A nanobody against potato ribosomal protein S27a

The surface that this nanobody covered on potato ribosomal protein S27a ran from an exposed loop onto a helix, with hydrophobic side chains lying next to polar and acidic ones. All structures and binding effects described here were predicted by computation, and none was measured.

Target: MTSLYKTFFETEPLDRPVPRPRLGGDPLHLWCKTTTGKTISLKVGLLYTVDNVKSVLQDKEGIPHDQQRLIYAGKQMEDGRTLSSYKVPNNATIHLALRLAGC

Starting nanobody: EVQLVESGGGLVQPGGSLRLSCVGSGRIDSRHSMGWYRQAPGQEPEFLARISSDGRITYADSVKGRFTISRDLAKSTVYLQMDYLKPEDTAVYYCNAMKSYGYPLAWGQGTQVTVSS

This is the structural model for those sequences.
């Protein structure tokens, strides 16, 4: 286990019959780039869902959750999927496009 | 300090149903996002369902239509109703609480669900 894991998560139990998942998943730092060129720093985890990331952006930047389209590696990310399902590496850049009403 | 306790796991036959409960204590309330994950041996944790603090519900595609998340705010409890269970649903099920801006607060200890004939 890396020192980064120890910073965010509990120690891994050796004697326990049931493994405990790491809180929030493996730590992940993202750069979210908007269409206006602004870059937003996000500290999240691989077990975060895309919906969860949109909520973080809403709270941090005031951008309504329902107006957000998050794009990684040319793929629009779906709310019900975790960042790990998209294999997002640490320090990755994701793109935020704003959804127009009715689109 | 935030504490979560899962219950309701057990052995069930294929096609059966179980209802899991997750009771929160400490500073957990309706302003927290509550969700369920599961982990089978040797696998990464899999997201199942979440109720966000604003009431938005999100399901993973793998369980949509079979699992239903709900909560009882008066009891600080979130539920996972699991229907049409299959052997591949066998795992330890964990509940999770997070603040609306994404910082993790707590995981429960897990409850074992085994689907076997």
């Amino acid at each position: 286990m890396t020192s980064l894991y120890k910073t965010f998560f509990e120690t891994e139990p050796l004697d326990r019959p049931v493994p405990r998942p790491r809180l929030g998943g493996d730590p992940l730092h993202l750069w979210c780039k908007t269409t206006t060129g602004k870059t937003i720093s996000l500290k999240v985890g691989l077990l975060y869902t895309v919906d969860n990331v949109k909520s973080v952006l809403q709270d941090k930047e005031g951008i309504p959750h329902d107006q957000q389209r998050l794009i990684y590696a040319g793929k629009q990310m779906e709310d019900g999927r975790t960042l790990s399902s998209y294999k997002v590496p640490n320090n990755a850049t994701i793109h935020l496009a704003l959804r127009l009403a009715g689109c | 300090e935030v504490q979560l306790v899962e219950s309701g796991g057990g052995l069930v036959q294929p096609g059966g149903s179980l209802r899991l409960s997750c009771v929160g204590s400490g500073r957990i309330d309706s302003r927290h996002s509550m969700g369920w994950y599961r982990q089978a041996p040797g696998q990464e944790p899999e997201f199942l369902a979440r109720i966000s603090s604003d009431g938005r519900i999100t399901y993973a595609d793998s369980v949509k239509g079979r699992f239903t998340i709900s909560r009882d705010l008066a009891k600080s409890t979130v539920y996972l109703q699991m229907d049409y269970l299959k052997p591949e649903d066998t795992a330890v099920y964990y509940c999770n609480a997070m603040k609306s801006y994404g910082y993790p607060l707590a995981w429960g200890q897990g409850t074992q669900v085994t689907v076997s004939s």

Numbering is sequential along each chain, not by an antibody scheme. At the start, the binder's framework lay against target Leu47, CDR2 faced target Asp51, and CDR3 reached target Tyr48 and Asp59. Each variant was built from, and compared with, the best design so far, called the reference.

1. The first variant was Arg56Asn + Pro104Gln. Binder Arg56, in CDR2, formed a salt bridge with target Asp51 and leaned on His65, while Pro104, in CDR3, grazed target Leu23, Gly24 and Tyr48. It ranked far lower and was discarded. No reliable pose emerged. Losing the charge or the proline's rigidity could have been responsible, but the two were not separated.

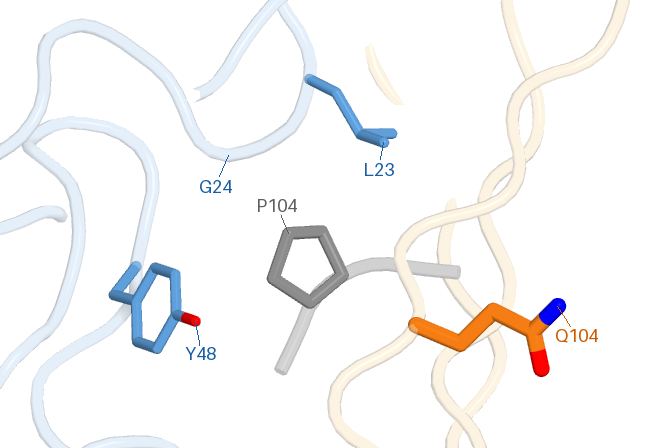
Pro104Gln overlaid near target Leu23, Gly24 and Tyr48, with the old side chain gray, the new one orange and target residues blue. Only one of the repeated predictions is pictured each time, with dashes for its possible hydrogen bonds; some don't hold up in repeat predictions, and the text doesn't count them.

2. Tyr103Lys replaced a CDR3 ring that only brushed target Tyr48. Predicted affinity was about the same, and the reference stayed. Lysine made similarly faint contact, and the hydrogen bond from binder Ser100 to target Asp59 disappeared at no evident cost.

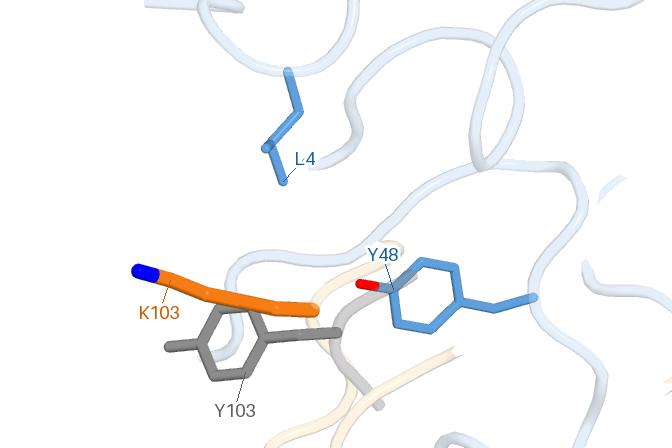
Tyr103Lys beside target Leu4 and Tyr48.

3. Leu105Val shortened a CDR3 side chain with no steady hold on the target. The ranking did not move, so leucine remained. Valine made no lasting contact either, which probably explained the indifference.

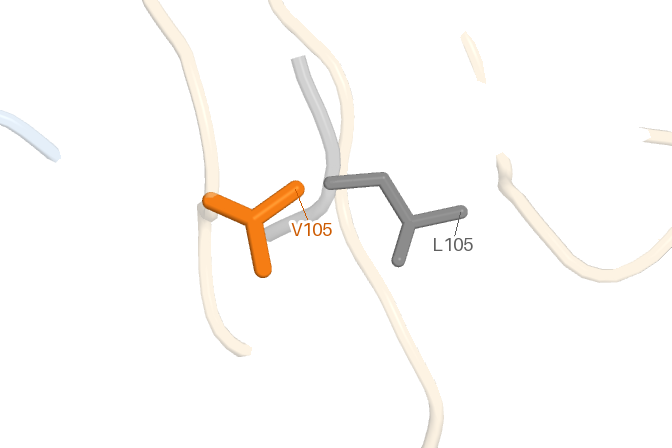
Leu105Val, with no target residue close enough to draw.

4. Ser100Asn altered the CDR3 residue hydrogen-bonded to target Asp59. Predicted affinity held level, and serine was kept. Asparagine rested against Asp59 without the bond, again suggesting that this exposed bond contributed little.

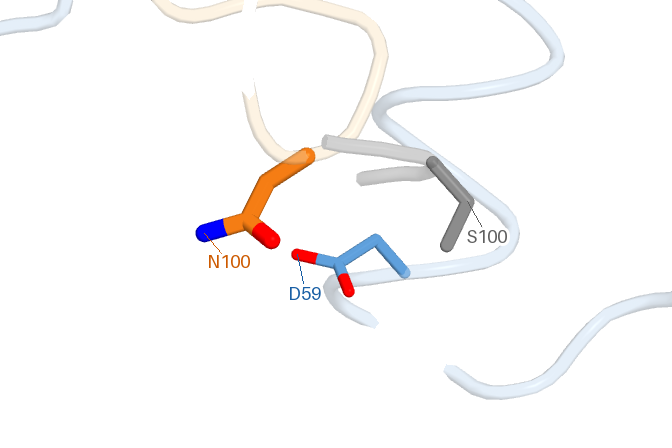
Ser100Asn beside target Asp59.

5. Leu105Glu put a negative charge in place of the same unengaged leucine. Predicted affinity increased, and this variant became the reference. Glutamate lightly touched target Tyr48, and binder Gln109 gained contact with target Arg20. These modest contacts did not clearly explain the gain.

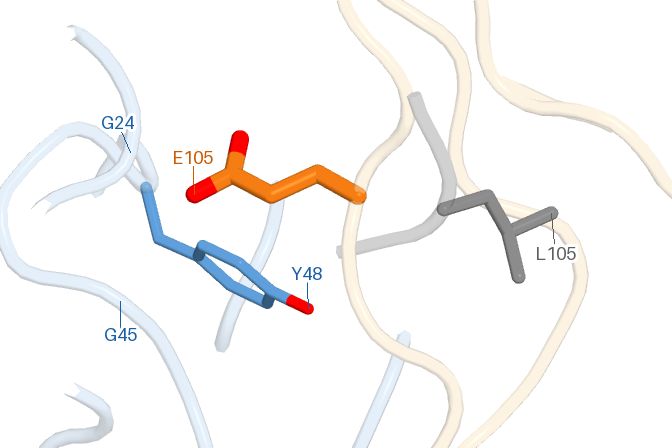
Leu105Glu overlaid near target Gly24, Gly45 and Tyr48.

6. Next came Ser33Ala + Tyr103Asp. Binder Ser33, in CDR1, skimmed target Asn52, and the backbone of Tyr103 now hydrogen-bonded to target Tyr48. The pair ranked lower and was dropped. Neither new residue held the target, and the pose shifted: binder Tyr101 reached target Lys43, while Gln109 left Arg20. Either substitution could have caused the slip.

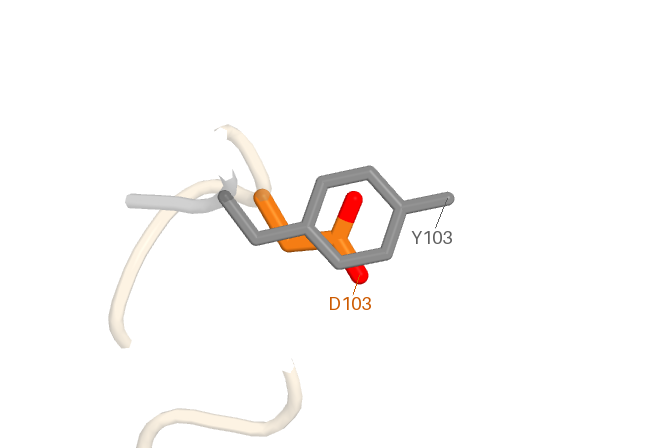
Tyr103Asp, with no target residue close enough to draw.

7. Arg50Tyr changed a CDR2 residue that hydrogen-bonded to target Thr49 and lay against Asn52. Predicted affinity was far lower, so arginine stayed. The variant had no dependable pose. A rigid, neutral ring probably could not replace a flexible, positive hydrogen-bond donor beside target Asp51.

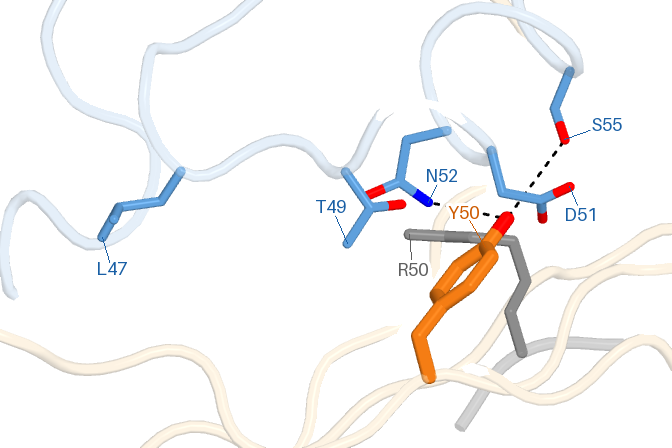
Arg50Tyr among target Leu47, Thr49, Asp51, Asn52 and Ser55.

8. Ser52His enlarged a CDR2 residue that, in the current reference, only grazed target Ser55. This variant ranked higher and took over as the reference. Histidine lay against target Asp51 and hydrogen-bonded to both Asp51 and Ser55, while binder Arg50 gained a bond to target Asn52. With two ring nitrogens and a longer reach, histidine apparently spanned partners that serine could not.

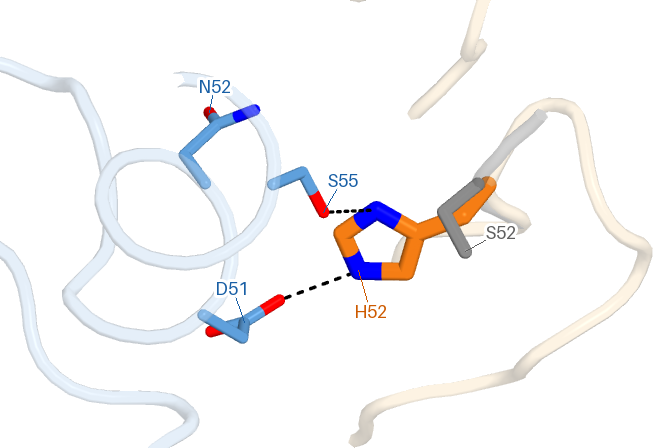
Ser52His beside target Asp51, Asn52 and Ser55.

9. Arg50Tyr was tried again, now alongside His52, with the arginine touching and hydrogen-bonding to target Asn52. Predicted affinity decreased, and the substitution was set aside. Tyrosine scarcely reached Asn52. Binder Trp107 gained target Gly24, but binder Phe47, His52 and Thr58 lost their links to target Gly80, Ser55 and Asp79, respectively. Arginine therefore seemed to support its neighbors' contacts too.

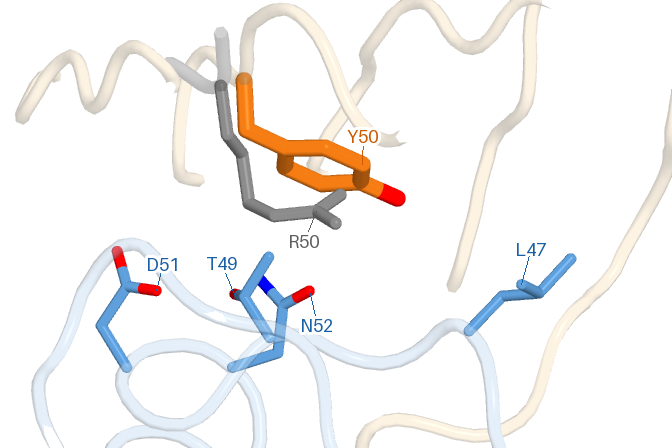
Arg50Tyr among target Leu47, Thr49, Asp51 and Asn52.

10. Met98Ser + Tyr101Trp changed two CDR3 residues. Met98 rested on target Tyr48 and Asn52, while Tyr101 brushed target Val56, Asp59 and Lys60. The ranking was essentially unchanged, and neither was adopted. Serine kept only a faint touch on Tyr48, and tryptophan remained peripheral. Binder Glu105 settled against Tyr48, perhaps making up for the lost methionine contact.

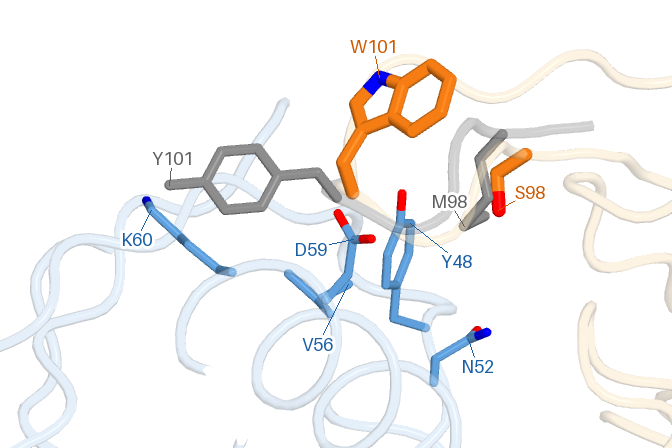
Met98Ser + Tyr101Trp near target Tyr48, Asn52, Val56, Asp59 and Lys60.

11. In Thr58Val + Met98Leu, the CDR2 threonine had hydrogen-bonded to target Asp51 and touched Asp51 and Asp79, and the methionine had covered target Tyr48 and Asn52. Predicted affinity was higher, and both substitutions entered the reference. The new residues kept those partners, although valine gave up the hydrogen bond. Binder Tyr101 closed onto target Asp59, and Tyr103 lost its backbone bond to Tyr48. A snugger nonpolar fit was plausible, but neither substitution could be credited alone.

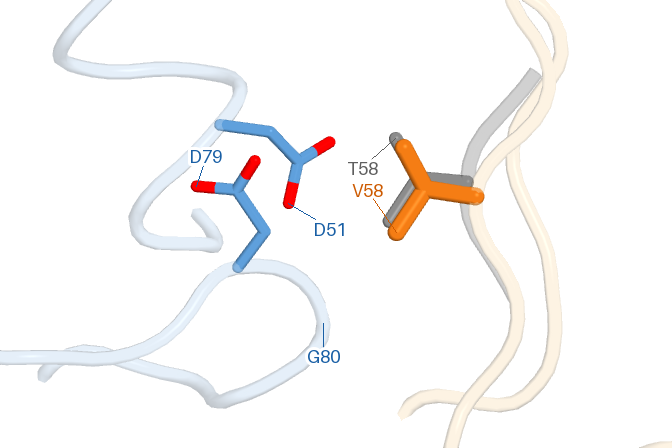
Thr58Val beside target Asp51, Asp79 and Gly80.

12. Arg50Ser + Val58Ser shrank two CDR2 residues. Arg50 now formed a salt bridge with target Asp51 besides bonding to Asn52, and Val58 sat against target Asp51 and Asp79. Predicted affinity decreased sharply, and the reference stood. Ser50 lost steady contact, and binder Tyr103 left target Val44 and Gly45. New hydrogen bonds, from binder Ser58 to target Asp51 and binder Ser33 to target Asn52, did not compensate. The tyrosine variants made the missing arginine a likely cause, though Ser58 may have contributed.

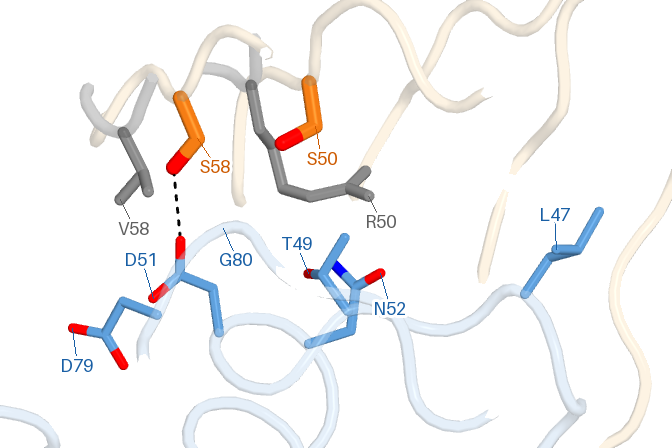
Arg50Ser + Val58Ser near target Leu47, Thr49, Asp51, Asn52, Asp79 and Gly80.

13. Glu105Gln removed the charge from a side chain that now rested on target Tyr48. It ranked lower, so glutamate was retained. Glutamine made the same contact with nearly the same shape. Together with the leucine and valine results, this suggested that negative charge mattered, although no salt bridge accounted for it.

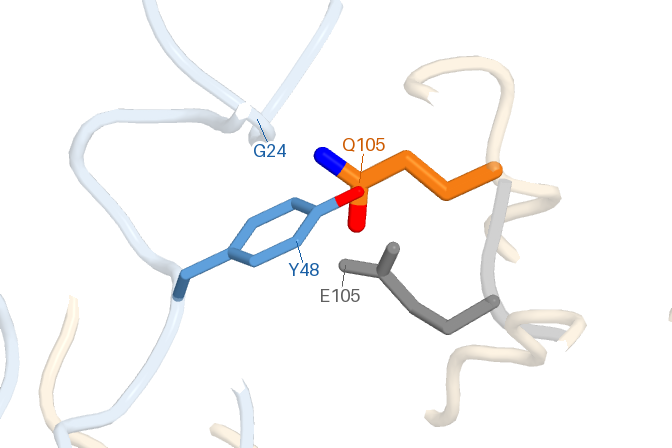
Glu105Gln beside target Gly24 and Tyr48.

14. His52Asn replaced the binder ring that bridged target Asp51 and Ser55. A large decrease in predicted affinity followed, and histidine stayed. The new asparagine bonded only to Asp51. Farther away, binder Ser100 lost its bond to target Asp59, and Tyr103 lost target Lys43 and Gly45. Like serine, asparagine was probably too small to hold both partners.

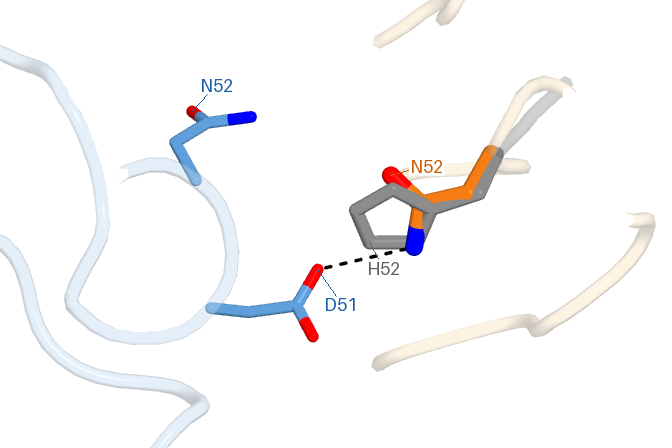
Binder His52Asn overlaid near target Asp51 and Asn52.

15. Leu98Ile moved the branch point of the side chain lying on target Tyr48 and Asn52. Predicted affinity was comparable, and leucine remained. Isoleucine kept only Tyr48, and the salt bridge from binder Arg50 to target Asp51 vanished. Position 98 thus seemed tolerant, and arginine's value apparently went beyond that one bridge.

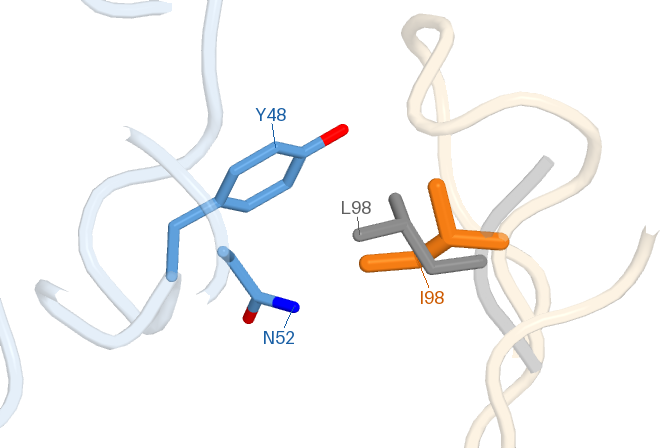
Leu98Ile beside target Tyr48 and Asn52.

16. Arg50Pro exchanged the arginine engaging target Asp51 and Asn52 for a compact ring. The variant ranked far lower and was not kept. It yielded no trustworthy pose. Proline lacked arginine's reach, charge and hydrogen-bond donors, and may also have distorted the binder's strand.

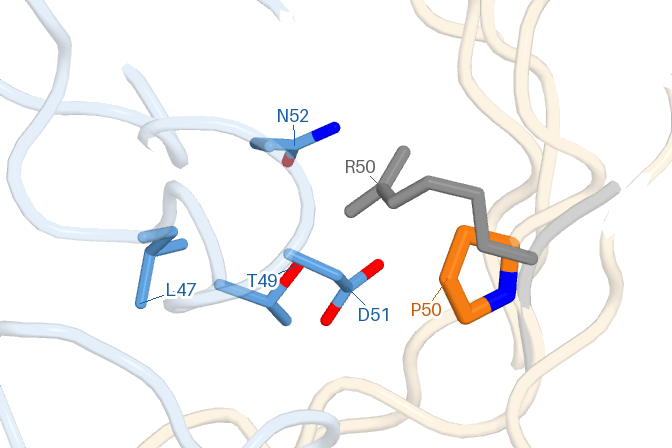
Arg50Pro overlaid near target Leu47, Thr49, Asp51 and Asn52.

The best design overall was variant 11, carrying Ser52His + Thr58Val + Met98Leu + Leu105Glu. Its predicted affinity was far higher than the starting nanobody's, and its interface was modelled with confidence.

Final nanobody: EVQLVESGGGLVQPGGSLRLSCVGSGRIDSRHSMGWYRQAPGQEPEFLARIHSDGRIVYADSVKGRFTISRDLAKSTVYLQMDYLKPEDTAVYYCNALKSYGYPEAWGQGTQVTVSS

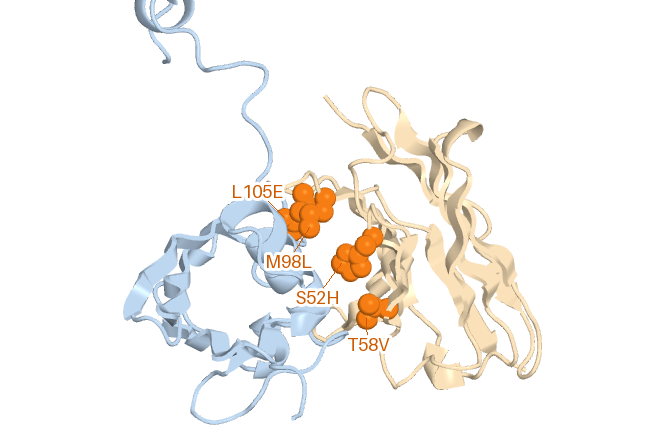
The final complex, with the target pale blue, the binder pale orange and side chains that differ from the start as orange spheres.

So what did this target want? Above all, the predictions favored long or ring-shaped hydrogen-bond donors facing its Asp51, Asn52 and Ser55, supplied by binder Arg50 and His52. They also favored glutamate at binder position 105, by target Tyr48, and the nonpolar pair Val58 and Leu98, although position 98 accepted alternatives. Binder Tyr37, Pro45 and Trp107 enclosed target Leu47, and Phe47 covered target Thr49 and Gly80, but these framework residues were never varied. Binder positions 100, 101 and 103 tolerated some change.

The predictions argued against tyrosine or proline at binder position 50, smaller polar residues at 52, and neutral residues at 105. Arg56Asn + Pro104Gln, Ser33Ala + Tyr103Asp and Arg50Ser + Val58Ser were disfavored as pairs. Side chains that engaged several target residues at once appeared to matter more than any isolated hydrogen bond.